Editing an antibody Fv against a YopX domain protein

The target is a YopX protein domain-containing protein from Bacteroidota, possibly one domain of it: MKYFKRHWDENRGDQYEIWGKSVWFFETGNNGEVLRQIEVYENGKILKYDNQNLEDEFGGLSDQNLDLSEFENYSIDKDEFENKWK

The starting antibody has these heavy and light variable domains: VH: EVQLQESGPGLVKPSQSLSLTCTVTGYSIEDERTWNWLRQLPGNKLEWMGYIFGFVSTNYNPSLKRRISITRDTSKNQFFLQLNSVTTEDTATYYCARVDEKTEPGLGYWGQGTSVTVSS VL: DIQMTQTTSSLSASLGDRVTISCRASQDVSNYLNWYQQKPDGTVKLLIYYASNLYSGVPSRFSGSGSGTDYSLTISNLDQDDIATYFCQQYGSFPYTFGGGTKLEIK

The predicted pose of the binder on its target:
Amino acid sequence: MKYFKRHWDENRGDQYEIWGKSVWFFETGNNGEVLRQIEVYENGKILKYDNQNLEDEFGGLSDQNLDLSEFENYSIDKDEFENKWK
Amino acid sequence: EVQLQESGPGLVKPSQSLSLTCTVTGYSIEDERTWNWLRQLPGNKLEWMGYIFGFVSTNYNPSLKRRISITRDTSKNQFFLQLNSVTTEDTATYYCARVDEKTEPGLGYWGQGTSVTVSS
Amino acid sequence: DIQMTQTTSSLSASLGDRVTISCRASQDVSNYLNWYQQKPDGTVKLLIYYASNLYSGVPSRFSGSGSGTDYSLTISNLDQDDIATYFCQQYGSFPYTFGGGTKLEIK
Repeated sequence: MKYFKRHWDENRGDQYEIWGKSVWFFETGNNGEVLRQIEVYENGKILKYDNQNLEDEFGGLSDQNLDLSEFENYSIDKDEFENKWK
Repeated sequence: EVQLQESGPGLVKPSQSLSLTCTVTGYSIEDERTWNWLRQLPGNKLEWMGYIFGFVSTNYNPSLKRRISITRDTSKNQFFLQLNSVTTEDTATYYCARVDEKTEPGLGYWGQGTSVTVSS
Repeated sequence: DIQMTQTTSSLSASLGDRVTISCRASQDVSNYLNWYQQKPDGTVKLLIYYASNLYSGVPSRFSGSGSGTDYSLTISNLDQDDIATYFCQQYGSFPYTFGGGTKLEIK
């Protein structure tokens, strides 16, 4: 399992624009398959997706692999991810 | 100058998958918020299909959610539509589109459209 | 889903005229409403966003108005370039939905 944390420096670009910018957390397999996903917005909104909670009205769990070469500098440990997931 | 161009097969058989590519030039797809697919069904019926945003997040029209997949390849500056298990009711002109930063979520940039017929 | 209704499907007018195209939502969309122009060749352009804001590069003879469930696009001083189909689109509630379109012809 691999774990990542990365800032998204733009607003969403949809009707939830006022949530602000966000920080994204990923749990992936070794090939970049996204297993869990957390989105943390400036206004305090937190979205969490996994295999049991694939989607809601705001979005969903990625159905595409992360490009691990673009994420290699954004690795975190499992404990940091789990603390945010709790 | 930002340009979007749809490409893919114009004819697809029922029960197969429809796959389209949107090629983006003049702008990086990593730097924009939502990258959308839409279609125009017979009778001028425009339907928003979904978008990809953030790194790999998607939001789909619930009417399509079990059949649709939107993905991207940042190295090619392209994003893709896959629609599974198509029927003749999926015959339409398909568009890719991007939001304009000043009008969010207004779609300020559209591709030219590509016609897809689903027929035996 | 919010239903968007453009009761007039086709409209015929003369050069220089002023026309108003109506759009009604099945529930309050709180000005989260855009207008698009689709030319006969299929090209689509954004005209108006947030019910009344003119998009960059759009002539000032286009204007949007309305609130709640009832919205209008007004085109003044009709020009040959205005031959198109006009669509309203709401983004007040997910999923985004479009009206059925109003085709404008110049006679």

The site has an aromatic patch (target W8, W24, F26 and F71), a loop from target E10 to Y16, and many acidic residues, including target D14, E17, E55, D63 and E70. Heavy CDR-H2 covers the patch, while CDR-H1 and CDR-H3 meet the loop. Antibody residues are marked heavy or light and numbered sequentially along each chain, not by an antibody scheme.

Every structure and every effect on binding here comes from computation, not experiment. Each trial edits the template, which is the best design so far.

What happens with heavy E32→M and R33→L? The pair is predicted to impair binding. In the template, heavy E32 lies near the like charge of target E10, while heavy R33 forms a salt bridge with that glutamate and a hydrogen bond to the backbone of target N11. Leucine's side chain can make neither bond, which may outweigh any relief of repulsion, although the variant cannot be placed reliably on the target.

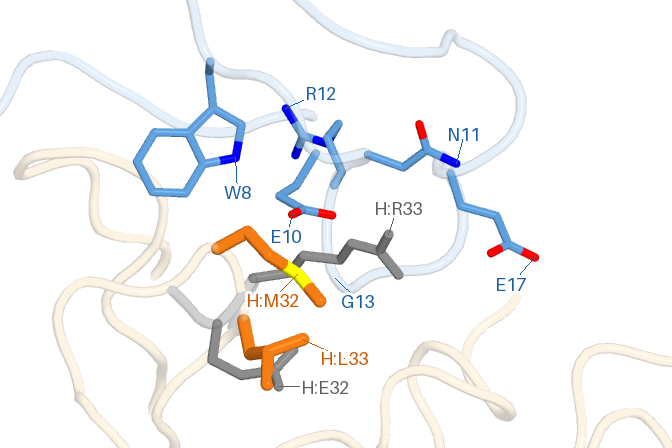
Heavy E32→M and R33→L near target E10, N11 and R12, with old side chains gray, new ones orange and target residues blue. These views use one predicted model apiece and draw its polar contacts as dashes; the text counts only contacts that most of the models share.

How do heavy F53→Y and F55→T fare in CDR-H2? They score far below the template. Heavy F53 rests against target R12 and W24, and heavy F55 nestles among target R6, H7, W8, W24, F26 and F71. The new binding geometry is uncertain, but a small, polar threonine would plausibly leave much of the aromatic patch uncovered.

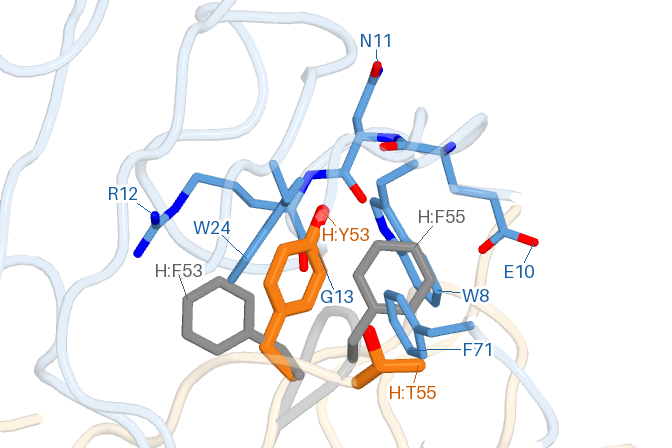
Heavy F53→Y and F55→T, laid onto the template's pose, near target W8, R12, W24 and F71.

What follows from heavy Y51→N and G54→I? The variant is much less likely to bind, by the model. Heavy Y51 donates a hydrogen bond to target D14, and heavy G54 just grazes target W8 and W24. Asparagine may be too short to reach the aspartate, and isoleucine may crowd the tryptophans. No dependable structure emerges to check either idea.

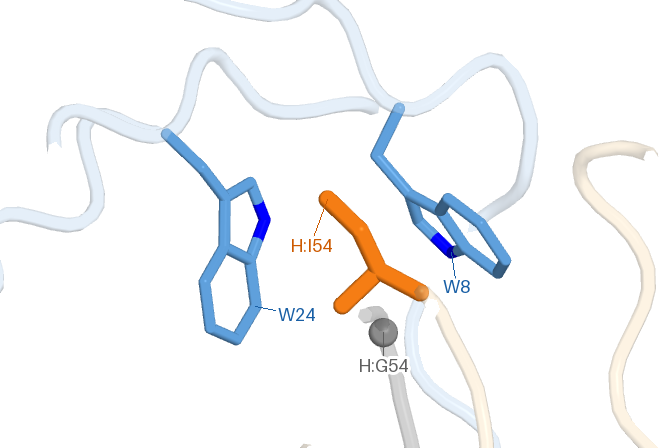
Heavy G54→I beside target W8 and W24.

In CDR-H3, what is the effect of heavy K102→E and T103→E? They are predicted to be very harmful. Neither original residue holds a steady contact with the target, and the variant's placement is unresolved, so contacts do not explain the result. One possibility is that the added negative charge is repelled by an already acidic site.

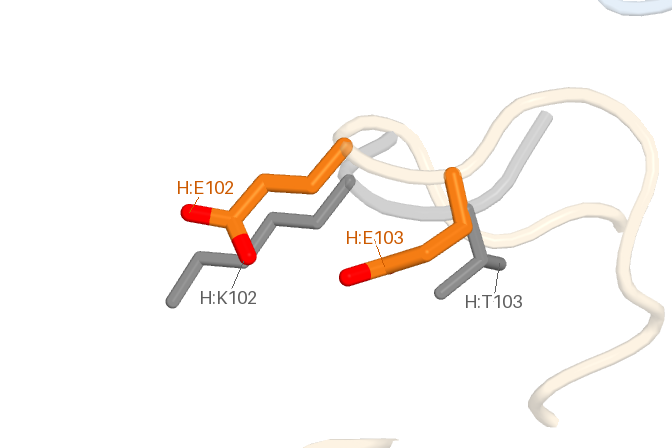
Heavy K102→E and T103→E, laid onto the template's pose, with no target residue close enough to draw.

How does the design respond to heavy E104→H with light Y96→V? It scores below the template. Heavy E104 lies against target G13 and E17, acid beside acid, while light Y96 brushes target D14 and Q15. Histidine should ease the repulsion, but it may fit poorly, or the smaller valine may withdraw support near the loop. With no trustworthy pose, the cause stays open.

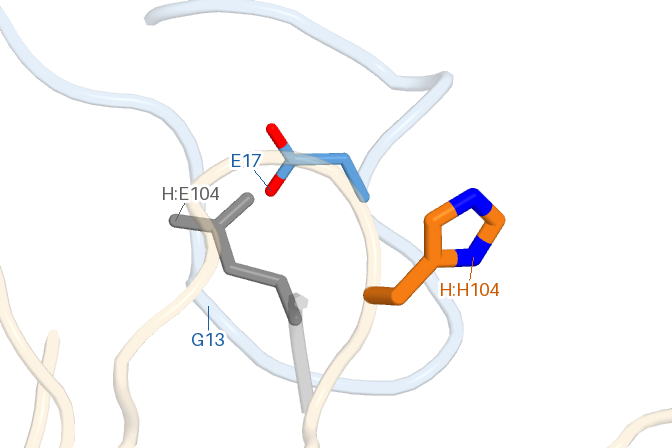
Heavy E104→H, laid onto the template's pose, near target G13 and E17.

What comes of heavy E32→G and E104→M? Together they are predicted to improve binding greatly. The two glutamates sit near target E10 and E17 respectively, and their neutral replacements make only glancing contact: heavy G32 with target W8 and E10, heavy M104 with target I18. Nearby, heavy P105 now reaches target G13 and E17, and light Y91 meets target Q15, though heavy F55 slips from target H7. Since the new residues touch so little, the gain probably comes from removing repulsion and letting their neighbors settle. Both edits enter the template.

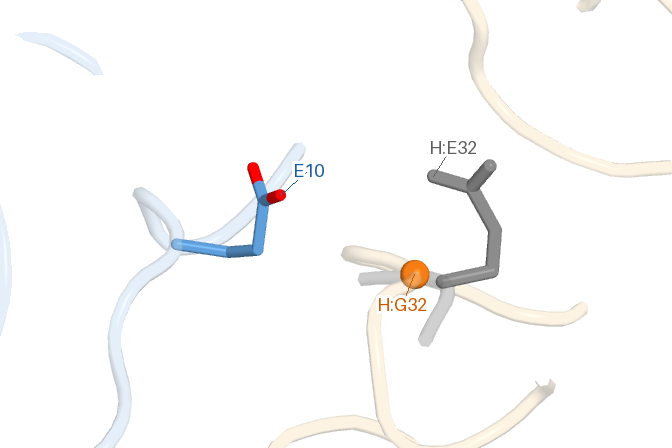
Heavy E32→G near target E10.

Where do heavy Y51→H and F53→M leave the design? It scores far below the new template. Heavy H51 loses the tyrosine's hydrogen bond and packing with target D14. Heavy M53 still touches target R12 but no longer W24, and heavy R33 and T34 lose contacts with target G13. Histidine seems to lack the reach needed at one position, and flexible methionine the shape needed at the other.

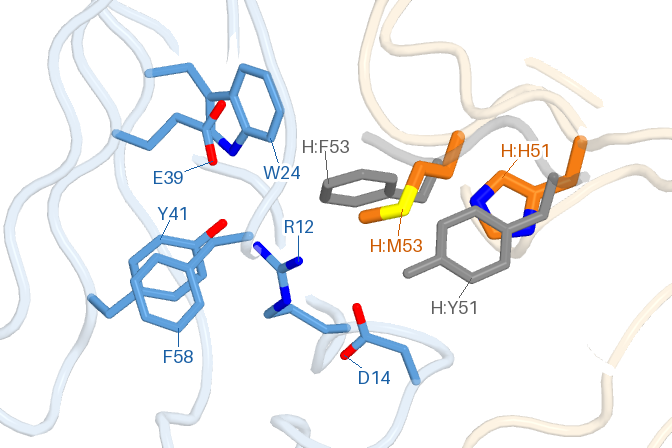
Heavy Y51→H and F53→M near target R12, D14 and W24.

What do heavy D31→N and P105→L do? They are predicted to impair binding severely. Heavy position 31 only skims the target with either side chain. Heavy L105 keeps the proline's contacts with target G13 and D14 but loses E17, while heavy V99 parts from target G13 and light Y91 from target Q15. Proline restricts the backbone, so it may hold CDR-H3 in a shape that suits this loop.

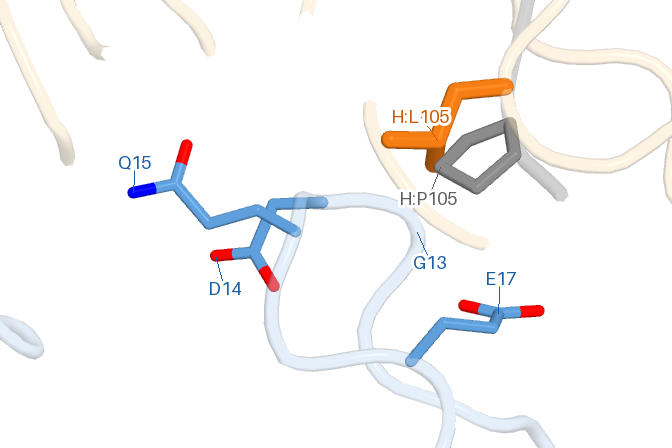
Heavy P105→L beside target G13, D14, Q15 and E17.

How do heavy E30→Q and G54→W compare with the template? The variant is far less likely to bind, by the model. Glutamine removes a like charge near target E70, which should in principle help. Tryptophan, however, puts a very large ring system where glycine already borders target W8 and W24. Crowding is the likelier cause, but the modelled complex is too uncertain to show it.

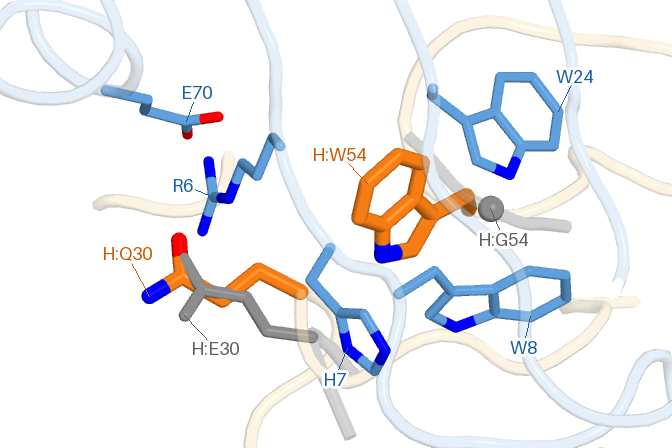
Heavy E30→Q and G54→W near target W8, W24 and E70.

What is the result of heavy Y51→L and T58→K? The pair is predicted to be very harmful. Leucine has no hydroxyl to offer target D14 and drops out of steady contact. At heavy position 58, faint contacts with target G59 and G60 give way to equally faint ones with target S62, D63 and Q64, without a salt bridge. Heavy R33, V99 and P105 also lose their packing against target G13. The loss of heavy Y51 again looks costly, though it has not been tested alone.

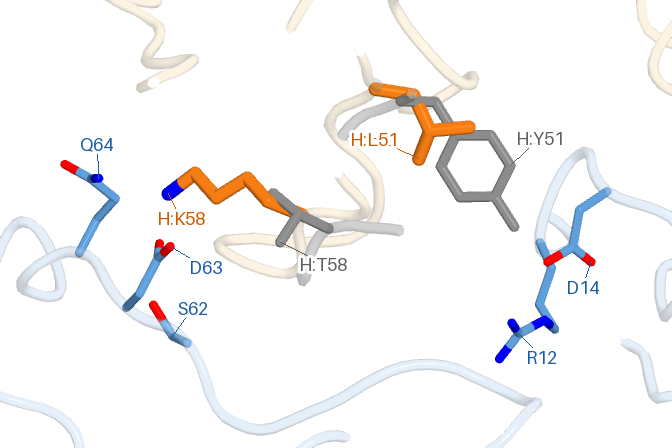
Heavy Y51→L and T58→K near target D14, S62, D63 and Q64.

What about heavy G54→L with S57→Y? This variant scores far below the template. Both edits enlarge small residues next to target W24, and no reliable bound arrangement is found. Isoleucine, tryptophan and leucine at heavy position 54 have now all accompanied large losses, suggesting that the turn needs glycine's small size or backbone freedom.

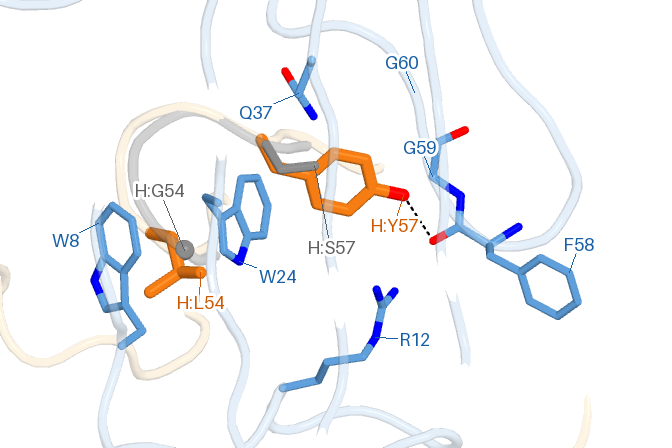
Heavy G54→L and S57→Y near target W8, W24 and Q37.

How do heavy S57→N and P105→L affect the interface? They are predicted to impair binding greatly. Heavy N57 stays against target W24 and adds hydrogen bonds to target E39 and the backbone of G60. Yet heavy L105 again loses target E17, and heavy V99 and light Y91 lose the same contacts as in the earlier trial with this leucine. The repetition points toward the proline edit without proving it. Extra hydrogen bonds do not guarantee a better design.

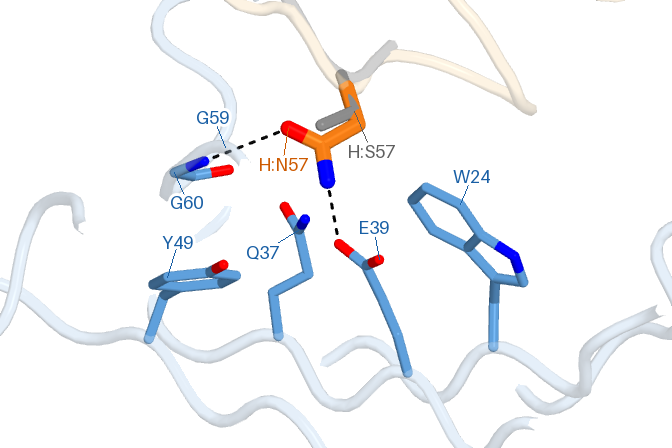
Heavy S57→N near target W24, E39 and G60.

What changes with heavy S57→G and Y60→K? The design is more likely to bind, by the model. Heavy Y60 has no lasting target contact in this template, whereas heavy K60 forms a salt bridge with target D63, and heavy S69 comes to rest against the same aspartate. Heavy G57 keeps only a light touch on target W24 and Q37. The new charge pair, perhaps helped by extra room in CDR-H2, appears to outweigh losses that include a salt bridge from heavy R72 to target E70. Both edits are carried forward.

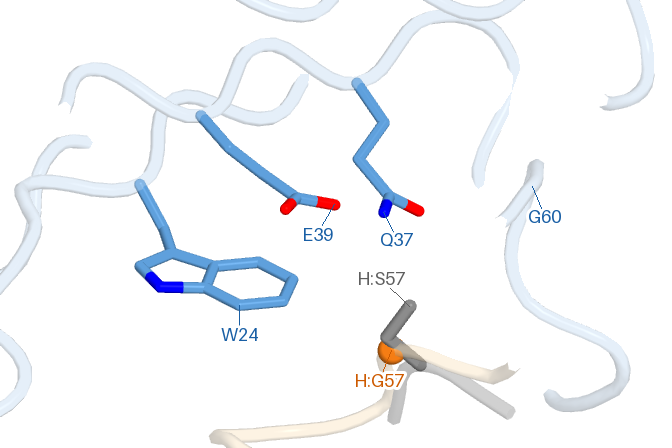
Heavy S57→G near target W24, Q37, E39 and G60.

How does the template take heavy R33→D and F53→Y? The pair is predicted to be harmless, scoring about the same, and is not adopted. Heavy D33 gives up the arginine's salt bridges with target E10 and E17. Heavy Y53 keeps target R12 and W24, reaches G59, and forms a hydrogen bond with E39, so a gain may be offsetting a loss. This tolerance of tyrosine also casts suspicion on heavy F55→T in the second trial.

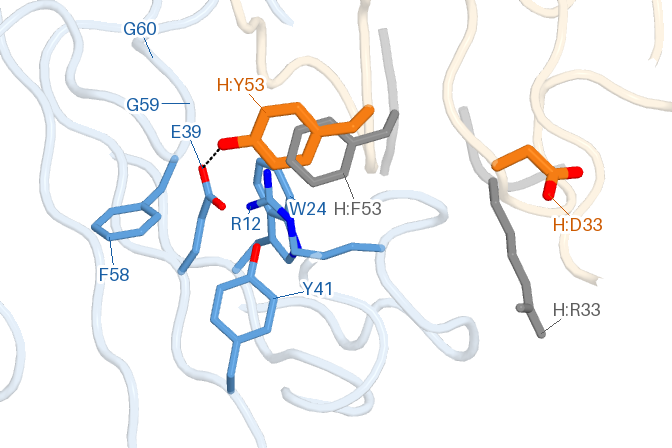
Heavy R33→D and F53→Y with target R12, W24, E39 and G59.

What happens when heavy F53→L joins F55→Y? The variant scores about level with the template, which stays as it is. Unlike methionine, heavy L53 maintains contact with both target R12 and W24. Heavy Y55 retains the phenylalanine's neighbors and adds hydrogen bonds to target R6 and the backbone of H7, while heavy V56 loses target L66. Preserved packing at the edited positions probably explains the tolerance, but the added bonds bring no net gain.

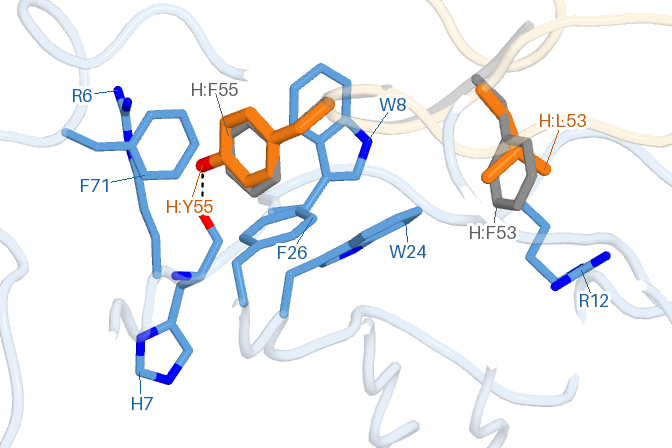
Heavy F53→L and F55→Y among target R6, H7, W8, R12 and W24.

What is the effect of heavy T34→N and M104→P? They are predicted to be helpful. Heavy T34 touches target G13 and hydrogen-bonds to its backbone, whereas heavy N34 bonds to the backbones of both target R12 and G13. Heavy P104 keeps the contact that methionine makes with target E17 in this template and adds G13. Either better backbone recognition or a stiffer CDR-H3 could account for the gain. Both edits are kept.

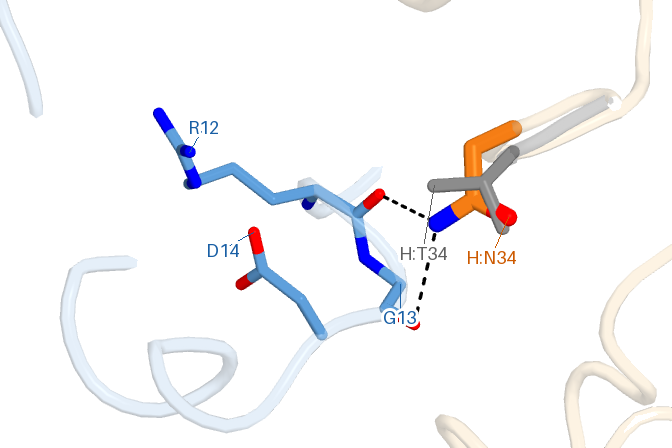
Heavy T34→N beside target R12, G13 and D14.

The best design overall scores far above the start and carries heavy E32→G, T34→N, S57→G, Y60→K and E104→P, the last by way of methionine: VH: EVQLQESGPGLVKPSQSLSLTCTVTGYSIEDGRNWNWLRQLPGNKLEWMGYIFGFVGTNKNPSLKRRISITRDTSKNQFFLQLNSVTTEDTATYYCARVDEKTPPGLGYWGQGTSVTVSS VL: DIQMTQTTSSLSASLGDRVTISCRASQDVSNYLNWYQQKPDGTVKLLIYYASNLYSGVPSRFSGSGSGTDYSLTISNLDQDDIATYFCQQYGSFPYTFGGGTKLEIK

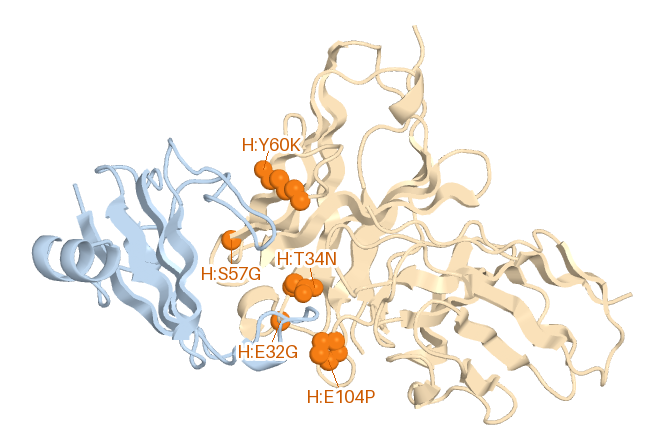
The whole final complex, with the target pale blue, the antibody pale orange and side chains that differ from the start as orange spheres.

For this target, the predictions favor an interface centered on CDR-H2, although paired edits make each single-position preference an inference. Heavy position 55 suits an aromatic ring, phenylalanine or tyrosine, on the target's aromatic patch. Heavy position 53 suits a side chain that spans target R12 and W24, as phenylalanine, tyrosine and leucine do. Heavy Y51 supplies a hydrogen bond to target D14, and the best design has glycine at heavy positions 54 and 57.

Around that core, the predictions favor positive charges facing the target's acids: heavy R33 with target E10 and E17, heavy K60 with target D63, and heavy K65 with target E55. The target's loop is held by heavy N34, P104 and P105, with support from light F94 and Y96. They disfavor bulk at heavy position 54, a small polar residue at heavy 55, replacing heavy Y51 or P105, and glutamates at heavy 32 or heavy 102 to 104, where negative charge approaches an acidic surface.